# Mutating a nanobody against a nucleotidyltransferase family protein

The target is a nucleotidyltransferase family protein from a Deltaproteobacteria bacterium.

Target sequence: MMDTSHKLQKLIAKAIATKDKLERQIYVAAVISSAFEKKGIQTVLVGGAVVEYYTAGGYTTADIDMILPPLEKEEVESVMKELGFERFEDYRHWLHPDIPVPVEFPPGPLQVGHLLIQEVNEIEVEKIKLKILKVEDILLDRLIMAQEWKDLQTQIQAEMLMYAHYAEIDWAYVHQKSSQFGILKQFQKVQRRVKQRVKGK

Starting nanobody, numbered sequentially rather than by an antibody scheme: QVQLVESGGGLVQPRGSLRLSCAASGFTVTSALMSWYRQAPGKEREMVSTIFGTIGAINYSDSVKGRFTISRDNAKNTVYLHMNSLKPEDTAVYYCNALSKSLNPWGQGTQVTVSS

Predicted starting complex, target first:
């Protein structure tokens, strides 16, 4: 009979041994997801690490961001301390002395713009299920940020996502949501640029 | 020289099984996001399954979850798609893709036909 505490400690040791930055980030996220799931708490990977995953490291970030449901601080602290993480400033920011992957729990709920996200993608790492935003939703998130903050970096991330996943993206969904979010012209401009690159292949 | 070569397609009865292979050269399959896509006649290409990194992070589309299994043989630098419980709706050309910082090659595809 496998002891869940011992299983989690073995997974942490493996995360420490993982050299590739993106693989380490994914693995740490999966370990944290597993620890919360033991208590019936679902997590979803969001933010820059999702972009990094879908671009296979074409974009890089320092930390990982995960959305939690509303919880008491003590519940978050209990899980994270069991994994060996130490609180940094508040209950939303965590560091592990042996793992160079800062962990953040941004405020929920899980949403993009004003849309509550109800369906997510799921990847499997070492038989652990890790929930992650769908490529369409992280794309919309980056397009909203690019327009709202006039940020070239997030526009470039949106272009990378479109290029890498052009064949699988539900363009009708992205078009509809872009219209609803008031970003349709920006979406279409970026999509046209990427479409030409894809056709030139 | 980077190359992906798919094989293993063919004609199969409903509920049958096939194994597709994607042999990679010019890079190591564990260094990329390796993907299977498919494109049915008159339809858009869609993702089927992916496997990433030495850790083997795996994803499946909802339409194939529970029926298809992605795997790889790192010594042969080859990715597999084990397709079970095949349906006429699975009829498509299946493509292998590799994504990394510097690469995004596609194979030429292998036809899978499930008779109705």
């Amino acid at each position: 009979m496998m002891d869940t505490s011992h299983k989690l400690q073995k997974l942490i040791a493996k995360a420490i041994a993982t050299k590739d930055k993106l693989e380490r980030q994914i693995y740490v996220a999966a370990v944290i997801s597993s620890a919360f799931e033991k208590k019936g708490i679902q997590t979803v990977l969001v933010g820059g690490a999702v972009v990094e995953y879908y671009t296979a490291g074409g974009y890089t970030t320092a930390d990982i961001d995960m959305i939690l449901p509303p919880l008491e601080k003590e519940e978050v602290e209990s899980v994270m301390k069991e994994l060996g993480f130490e609180r940094f400033e508040d209950y939303r920011h965590w560091l592990h002395p042996d793992i160079p992957v800062p962990v953040e729990f941004p405020p929920g709920p899980l949403q993009v713009g004003h849309l509550l996200i109800q369906e997510v993608n799921e990847i499997e790492v070492e038989k652990i299920k890790l929930k992650i935003l769908k490529v369409e939703d992280i794309l919309l998130d980056r397009l909203i940020m690019a327009q709202e903050w006039k940020d070239l970096q997030t526009q470039i991330q949106a272009e990378m996502l479109m290029y890498a996943h052009y064949a699988e993206i539900d363009w009708a969904y992205v078009h509809q949501k872009s219209s609803q979010f008031g970003i349709l012209k920006q979406f279409q401009k970026v999509q046209r640029r990427v479409k030409q690159r894809v056709k030139g292949k | 020289q980077v190359q992906l070569v798919e094989s293993g397609g063919g004609l199969v009865q409903p509920r049958g099984s096939l194994r597709l292979s994607c042999a990679a050269s010019g890079f190591t399959v564990t260094s990329a996001l390796m993907s299977w896509y498919r494109q049915a006649p008159g339809k858009e290409r869609e993702m089927v399954s992916t496997i990433f990194g030495t850790i083997g992070a795996i994803n499946y589309s909802d339409s194939v979850k529970g029926r298809f299994t992605i795997s790889r043989d790192n010594a042969k630098n080859t990715v597999y798609l084990h397709m079970n419980s095949l349906k006429p709706e699975d009829t498509a050309v299946y493509y292998c893709n590799a994504l990394s910082k510097s690469l995004n090659p596609w194979g030429q595809g292998t036809q899978v036909t499930v008779s109705s």

All structures here, and the binding outcomes drawn from them, are computed rather than measured.

## CDR3 and CDR2 around target Ala56

The first variant is L99M, in CDR3, where Leu99 rests against target Thr55, Ala56 and Ala164. The predicted verdict is much weaker binding than the starting design, which remains the baseline. The variant has no reliable placement on the target, so its contacts can't be read. Possibly these small residues suit compact, branched leucine better than flexible methionine.

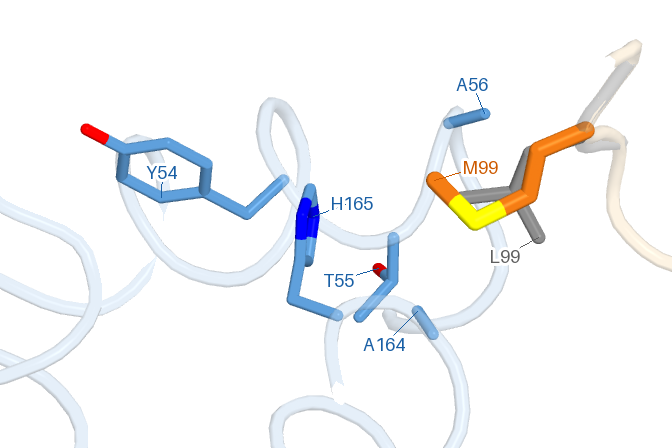
L99M beside target Thr55, Ala56 and Ala164, with the old side chain gray, the new one orange and target residues blue. In every panel, a dashed line is a polar contact in that particular model; the text follows the consensus of the predictions, so the two can differ.

F52W+K101Y changes Phe52 in CDR2, which touches target Leu22, Ile26 and Ala56, and Lys101 in CDR3, which lies against target Gly57. With this pair in place, affinity is expected to drop sharply. No convincing complex emerges. Either larger ring could crowd the interface, but their effects can't be separated.

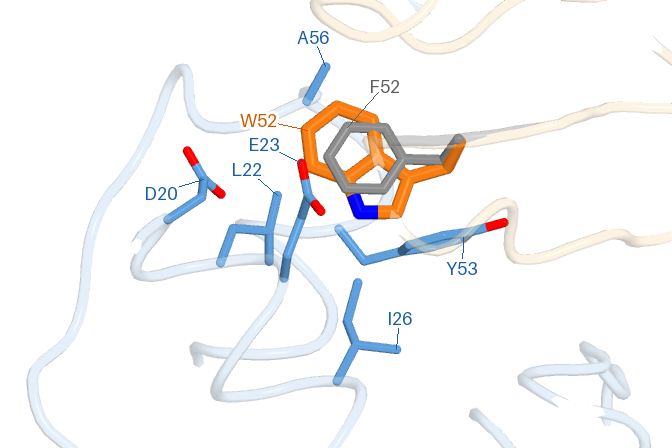
F52W, laid onto the earlier design's pose, near target Leu22, Ile26 and Ala56.

## The CDR2 backbone and CDR1

I58V shortens Ile58, whose backbone hydrogen bonds to the backbone of target Glu124. The computed effect on binding, judged against the baseline, is about neutral, and the mutation isn't kept. Valine makes the same bond, which makes sense for a contact that doesn't use the side chain.

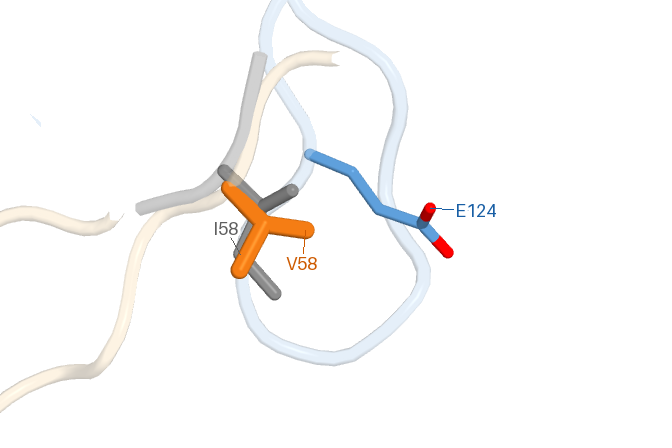
I58V beside target Glu124.

L33K alters a CDR1 leucine that only grazes target Tyr53, Tyr54, Ala56 and His165. Here's what it does in the model: it raises affinity, and the variant becomes the baseline. Lys33 lies against target Tyr53 and hydrogen bonds to its backbone. The likely advantage is that lysine reaches farther and ends in an amine that can donate to a carbonyl.

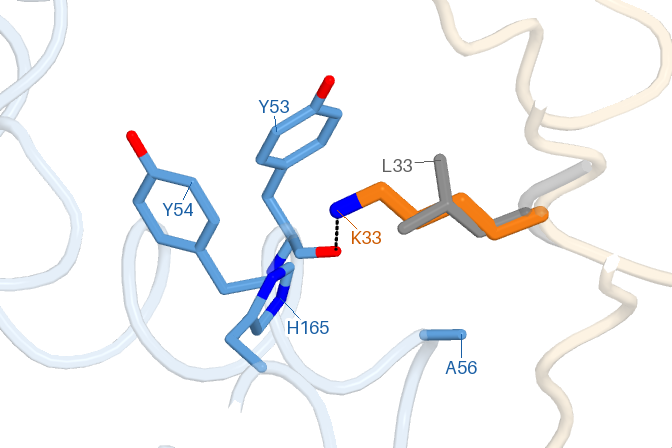
L33K among target Tyr53, Tyr54, Ala56 and His165.

I58S puts a small polar residue in place of Ile58, the backbone partner of target Glu124. Bearing this mutation, the nanobody is predicted to bind less strongly, so isoleucine stays. The backbone pairing survives, but binder Lys33 loses its bond to target Tyr53. Since valine is tolerated, a beta-branched hydrophobic side chain may help hold this stretch in shape.

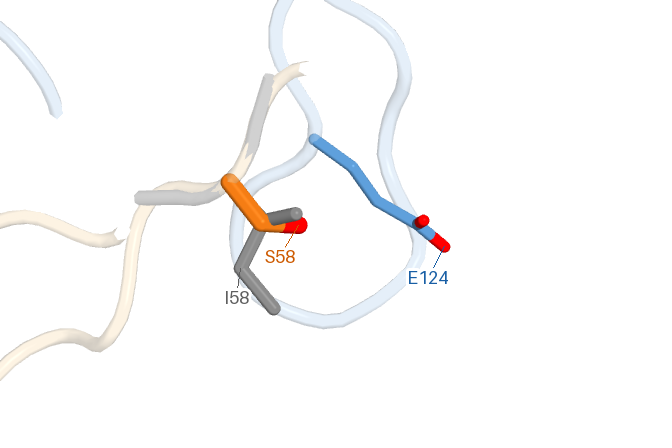
I58S beside target Glu124.

## The CDR3 contact patch

L99F+S100L enlarges Leu99, seated on target Thr55, Ala56 and Ala164, and Ser100, which just brushes target Ala56. With these mutations, predicted affinity falls, and neither is kept. Phe99 retains leucine's partners and adds target Tyr163, but Leu100 finds no consistent contact and binder Lys101 comes off target Gly57. The added bulk may displace the loop, though either mutation could be responsible.

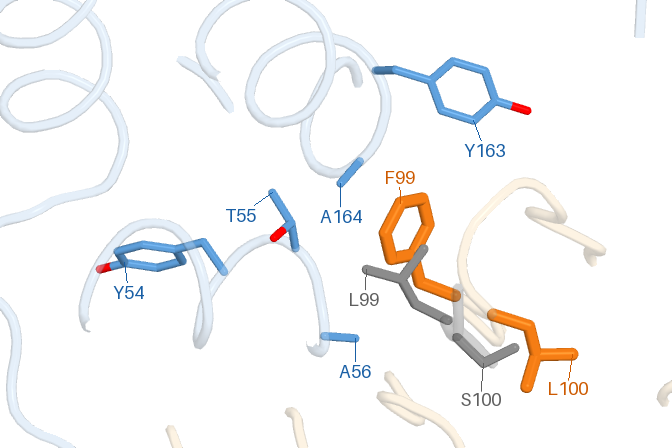
L99F+S100L near target Thr55, Ala56, Tyr163 and Ala164.

## CDR2 along the target's helices and strand

I55R+N59Y changes two CDR2 residues. Ile55 contacts target Glu23, Ile26 and Val125 and bonds to Glu23 through its backbone, while Asn59 sits against target Ile123. The model's verdict is greatly reduced binding, and the baseline stands. The binding geometry becomes uncertain. A charge in a partly hydrophobic site and a ring beside the target strand are both plausible causes.

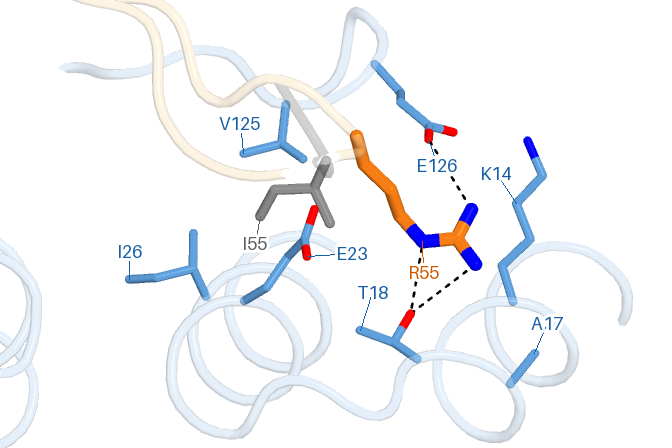
I55R near target Glu23, Ile26 and Val125.

I55V+N59I puts aliphatic residues at the same positions, trimming the side chain beside target Ile26 and removing the amide beside target Ile123. In this case, affinity is expected to decrease steeply, and the pair is dropped. Again the nanobody can't be placed with confidence. Both pairs remove Asn59, which casts suspicion on that change without isolating it.

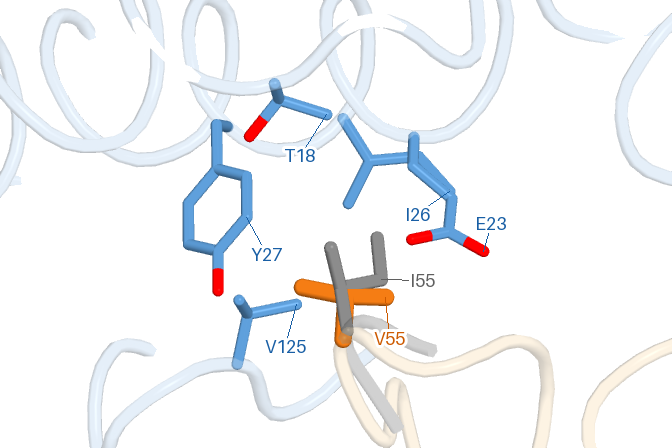
I55V near target Glu23, Ile26, Tyr27 and Val125.

F52L+T54E replaces Phe52, now touching target Leu22, Glu23 and Ala56, and Thr54, which hydrogen bonds to target Glu23 through both backbone and side chain. The predicted effect against the baseline is an improvement, and both mutations carry forward.

Leu52 sits against target Leu22 and Tyr53, while Glu54 keeps only the backbone bond. Elsewhere, binder Thr50 gains a hydrogen bond to target Tyr53, and binder Lys65 forms a salt bridge with target Glu122. A smaller hydrophobic residue at 52 may let CDR2 settle differently, but the credit belongs to the pair.

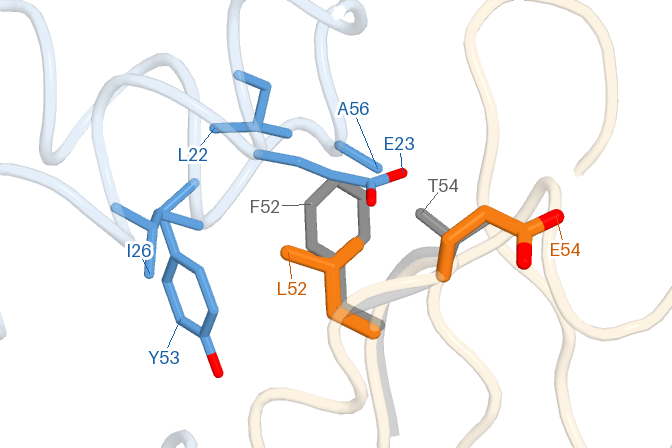
F52L+T54E beside target Leu22, Glu23, Tyr53 and Ala56.

G53L+K101Q adds a side chain at Gly53, which scarcely reaches target Glu23, and removes the charge from Lys101, next to target Gly57. Here's what the pair is computed to do: it lowers affinity drastically, so the baseline holds. With no trustworthy complex to inspect, contacts can't tell us which mutation matters.

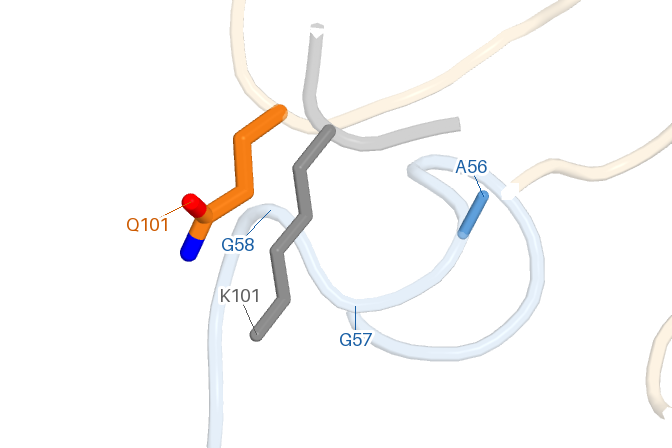
K101Q beside target Ala56, Gly57 and Gly58.

L52D introduces a carboxylate where Leu52 meets target Leu22 and Tyr53. Carrying it, the nanobody is predicted to bind far less strongly, and leucine stays. The model finds no dependable binding mode. Aspartate probably gives up hydrophobic contact and is costly to strip of water beside these side chains.

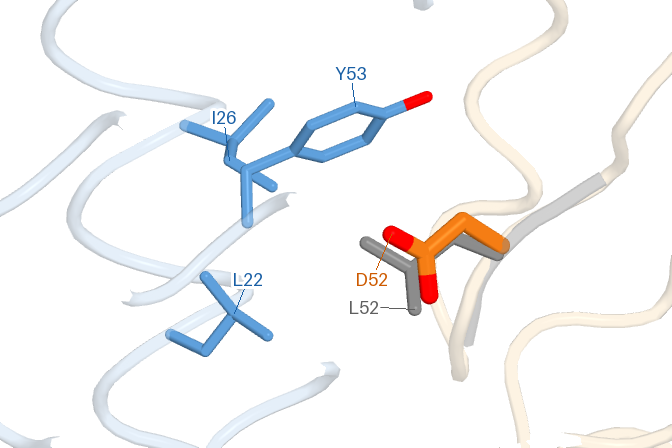
L52D, superimposed on the earlier design's pose, near target Leu22, Ile26 and Tyr53.

I55V+G56N shortens Ile55, still against target Glu23, Ile26 and Val125, and replaces Gly56, which skims target Glu124. With this pair, modelled affinity stays roughly where it is, and the baseline is unchanged.

Val55 keeps the backbone bond to target Glu23 and trades target Val125 for Tyr27. Asn56 makes only glancing contacts, and the salt bridge from binder Lys65 disappears. Tolerance of valine here points to N59I as the problem in I55V+N59I, although both the baseline and the accompanying mutation differ.

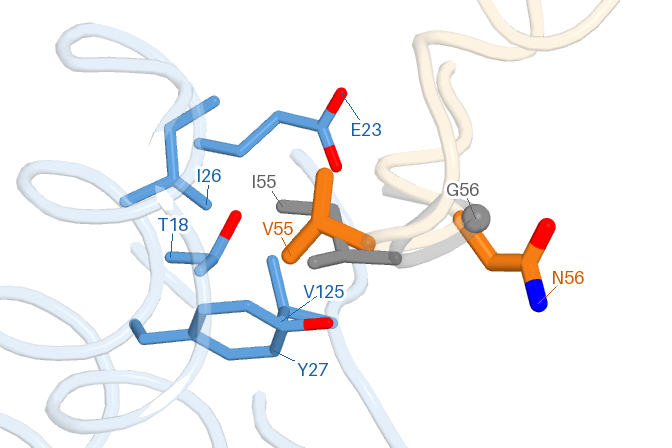
I55V+G56N near target Glu23, Ile26, Tyr27 and Val125.

G53Y places an aromatic ring where binder Gly53 has only a faint contact with target Glu23. The computed verdict is severely reduced binding, and the mutation is discarded. The new tyrosine touches target Leu22, Glu23 and Ala56 and hydrogen bonds to the Ala56 backbone. However, binder Lys33 loses a bond it makes in the baseline to the backbone of target Tyr54. The rigid ring may nudge CDR1 out of position, but the contacts don't explain so large a drop.

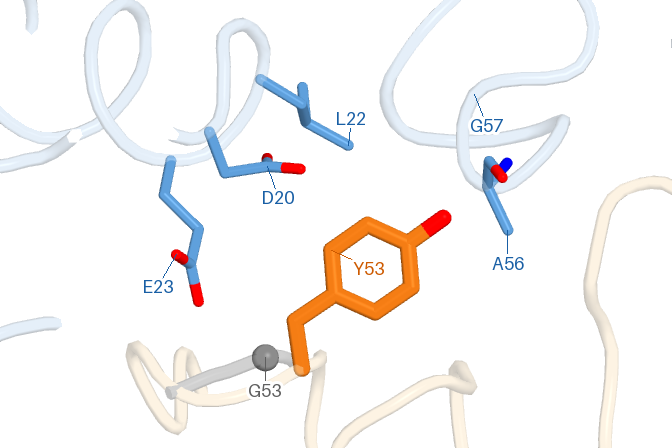
G53Y among target Leu22, Glu23, Ala56 and Gly57.

T50V swaps a hydroxyl for a methyl at Thr50, which hydrogen bonds to target Tyr53. Given this swap, affinity is expected to decrease, so threonine stays. Val50 hardly meets that tyrosine, although binder Lys33 picks up contact with target Ala56. Because valine and threonine are so alike in shape, the missing hydroxyl is the likeliest cause.

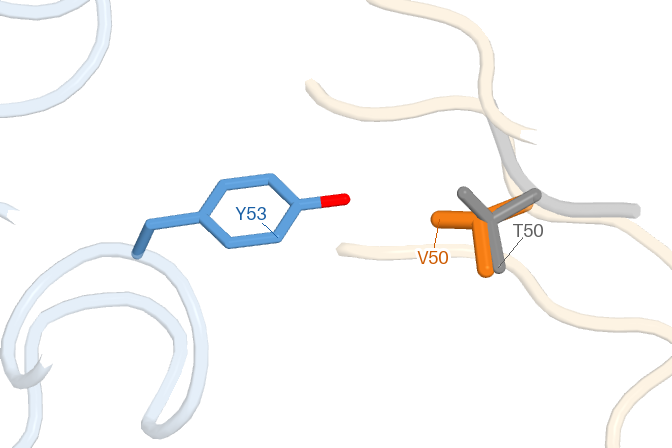
T50V beside target Tyr53.

E54K+S100T reverses the charge of Glu54, whose backbone bonds to target Glu23, and adds a methyl to Ser100, at the fringe of target Ala56. The predicted effect relative to the baseline is roughly neutral, and neither is adopted.

Lys54 keeps the backbone bond and Thr100 remains peripheral. Binder Lys33 loses its bonds to the target backbone, and binder Thr50 loses its bond to target Tyr53. A positive charge near target Glu23 might offset those losses, though no salt bridge appears.

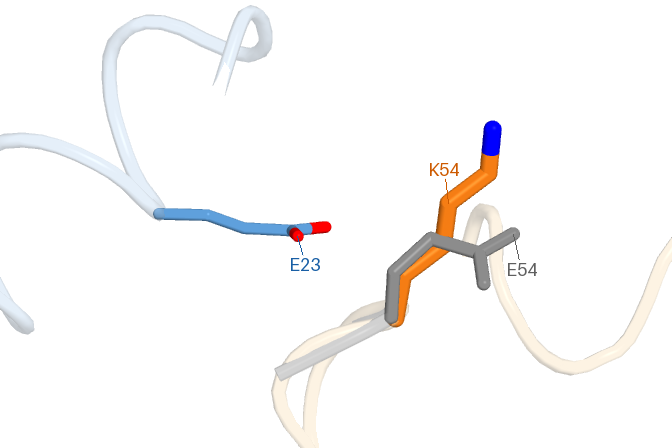
E54K beside target Glu23.

G53L+G56P replaces two CDR2 glycines, which lightly touch target Glu23 and Glu124, respectively. Here's what this does in the prediction: it raises affinity, giving a new baseline.

Leu53 nestles against target Leu22, Glu23, Ile26 and Tyr27, while Pro56 only skirts target Glu124, Val125 and Glu126. Binder Glu54 gains a salt bridge to target Lys14, despite also coming close to the like charge of target Glu23. In exchange, binder Thr50 and Ile55 lose their respective hydrogen bonds to target Tyr53 and Glu23, and binder Leu52 leaves target Leu22.

Leucine plausibly fills a hydrophobic patch while proline restrains the loop, but neither is tested alone. The result also suggests that G53L+K101Q suffers either from losing Lys101 or from lacking the proline.

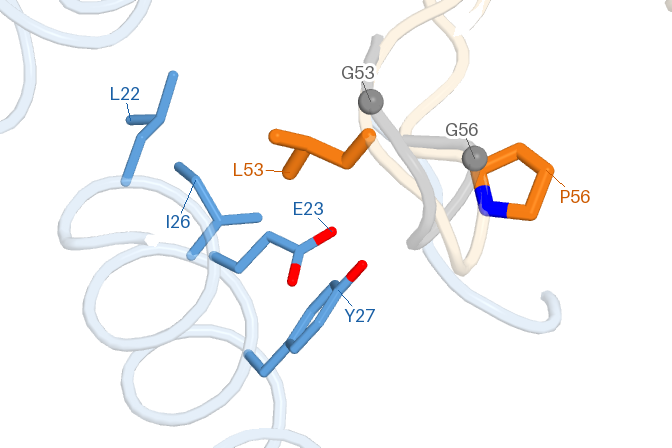
G53L+G56P with target Leu22, Glu23, Ile26 and Tyr27.

## The whole interface

The best design overall is L33K+F52L+G53L+T54E+G56P. It is predicted to bind far better than the starting nanobody, and its interface is modelled with confidence.

Its sequence: QVQLVESGGGLVQPRGSLRLSCAASGFTVTSAKMSWYRQAPGKEREMVSTILLEIPAINYSDSVKGRFTISRDNAKNTVYLHMNSLKPEDTAVYYCNALSKSLNPWGQGTQVTVSS

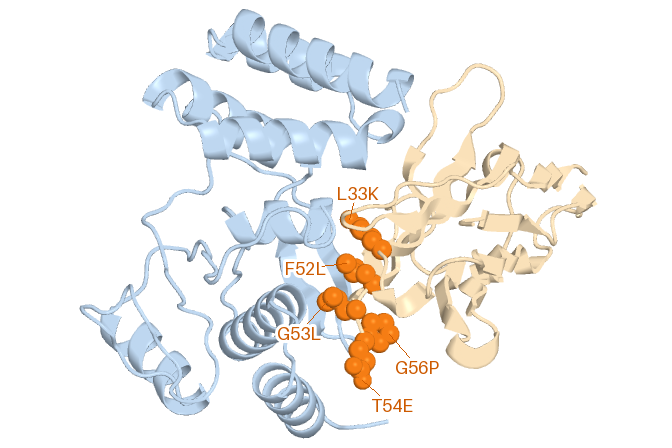
The whole final complex, with the target pale blue, the binder pale orange and side chains that differ from the start as orange spheres.

The predictions favor aliphatic side chains in CDR2. Binder Leu52 meets target Tyr53, and binder Leu53 covers the helical patch around target Ile26. Binder Ile55 now reaches target Lys10, Leu11, Lys14, Tyr27 and Glu126. Along the target strand, they favor isoleucine or valine at binder position 58, paired with the target Glu124 backbone, and leaving Asn59 alone.

Among the binder's polar residues, Lys33 has the clearest support, donating a hydrogen bond to the target Tyr53 backbone. Threonine is preferred to valine at 50, although its bond is absent from the final complex. Glu54 pairs with target Lys14, but lysine is tolerated there in an earlier baseline.

In CDR3, the predictions favor keeping Leu99 on target Thr55, Ala56 and Ala164, and probably Lys101 on target Gly57. The binder's framework adds Tyr37 and Met47 against target Glu168, and Arg45 and Trp106 against target Ala167, though no variant tests them.

The single mutations to avoid, on these predictions, are aspartate at binder position 52, tyrosine at 53, methionine at 99 and, less severely, valine at 50 and serine at 58. Larger aromatics at 52, 59, 99 and 101 also look unfavorable, but that evidence comes only from paired mutations.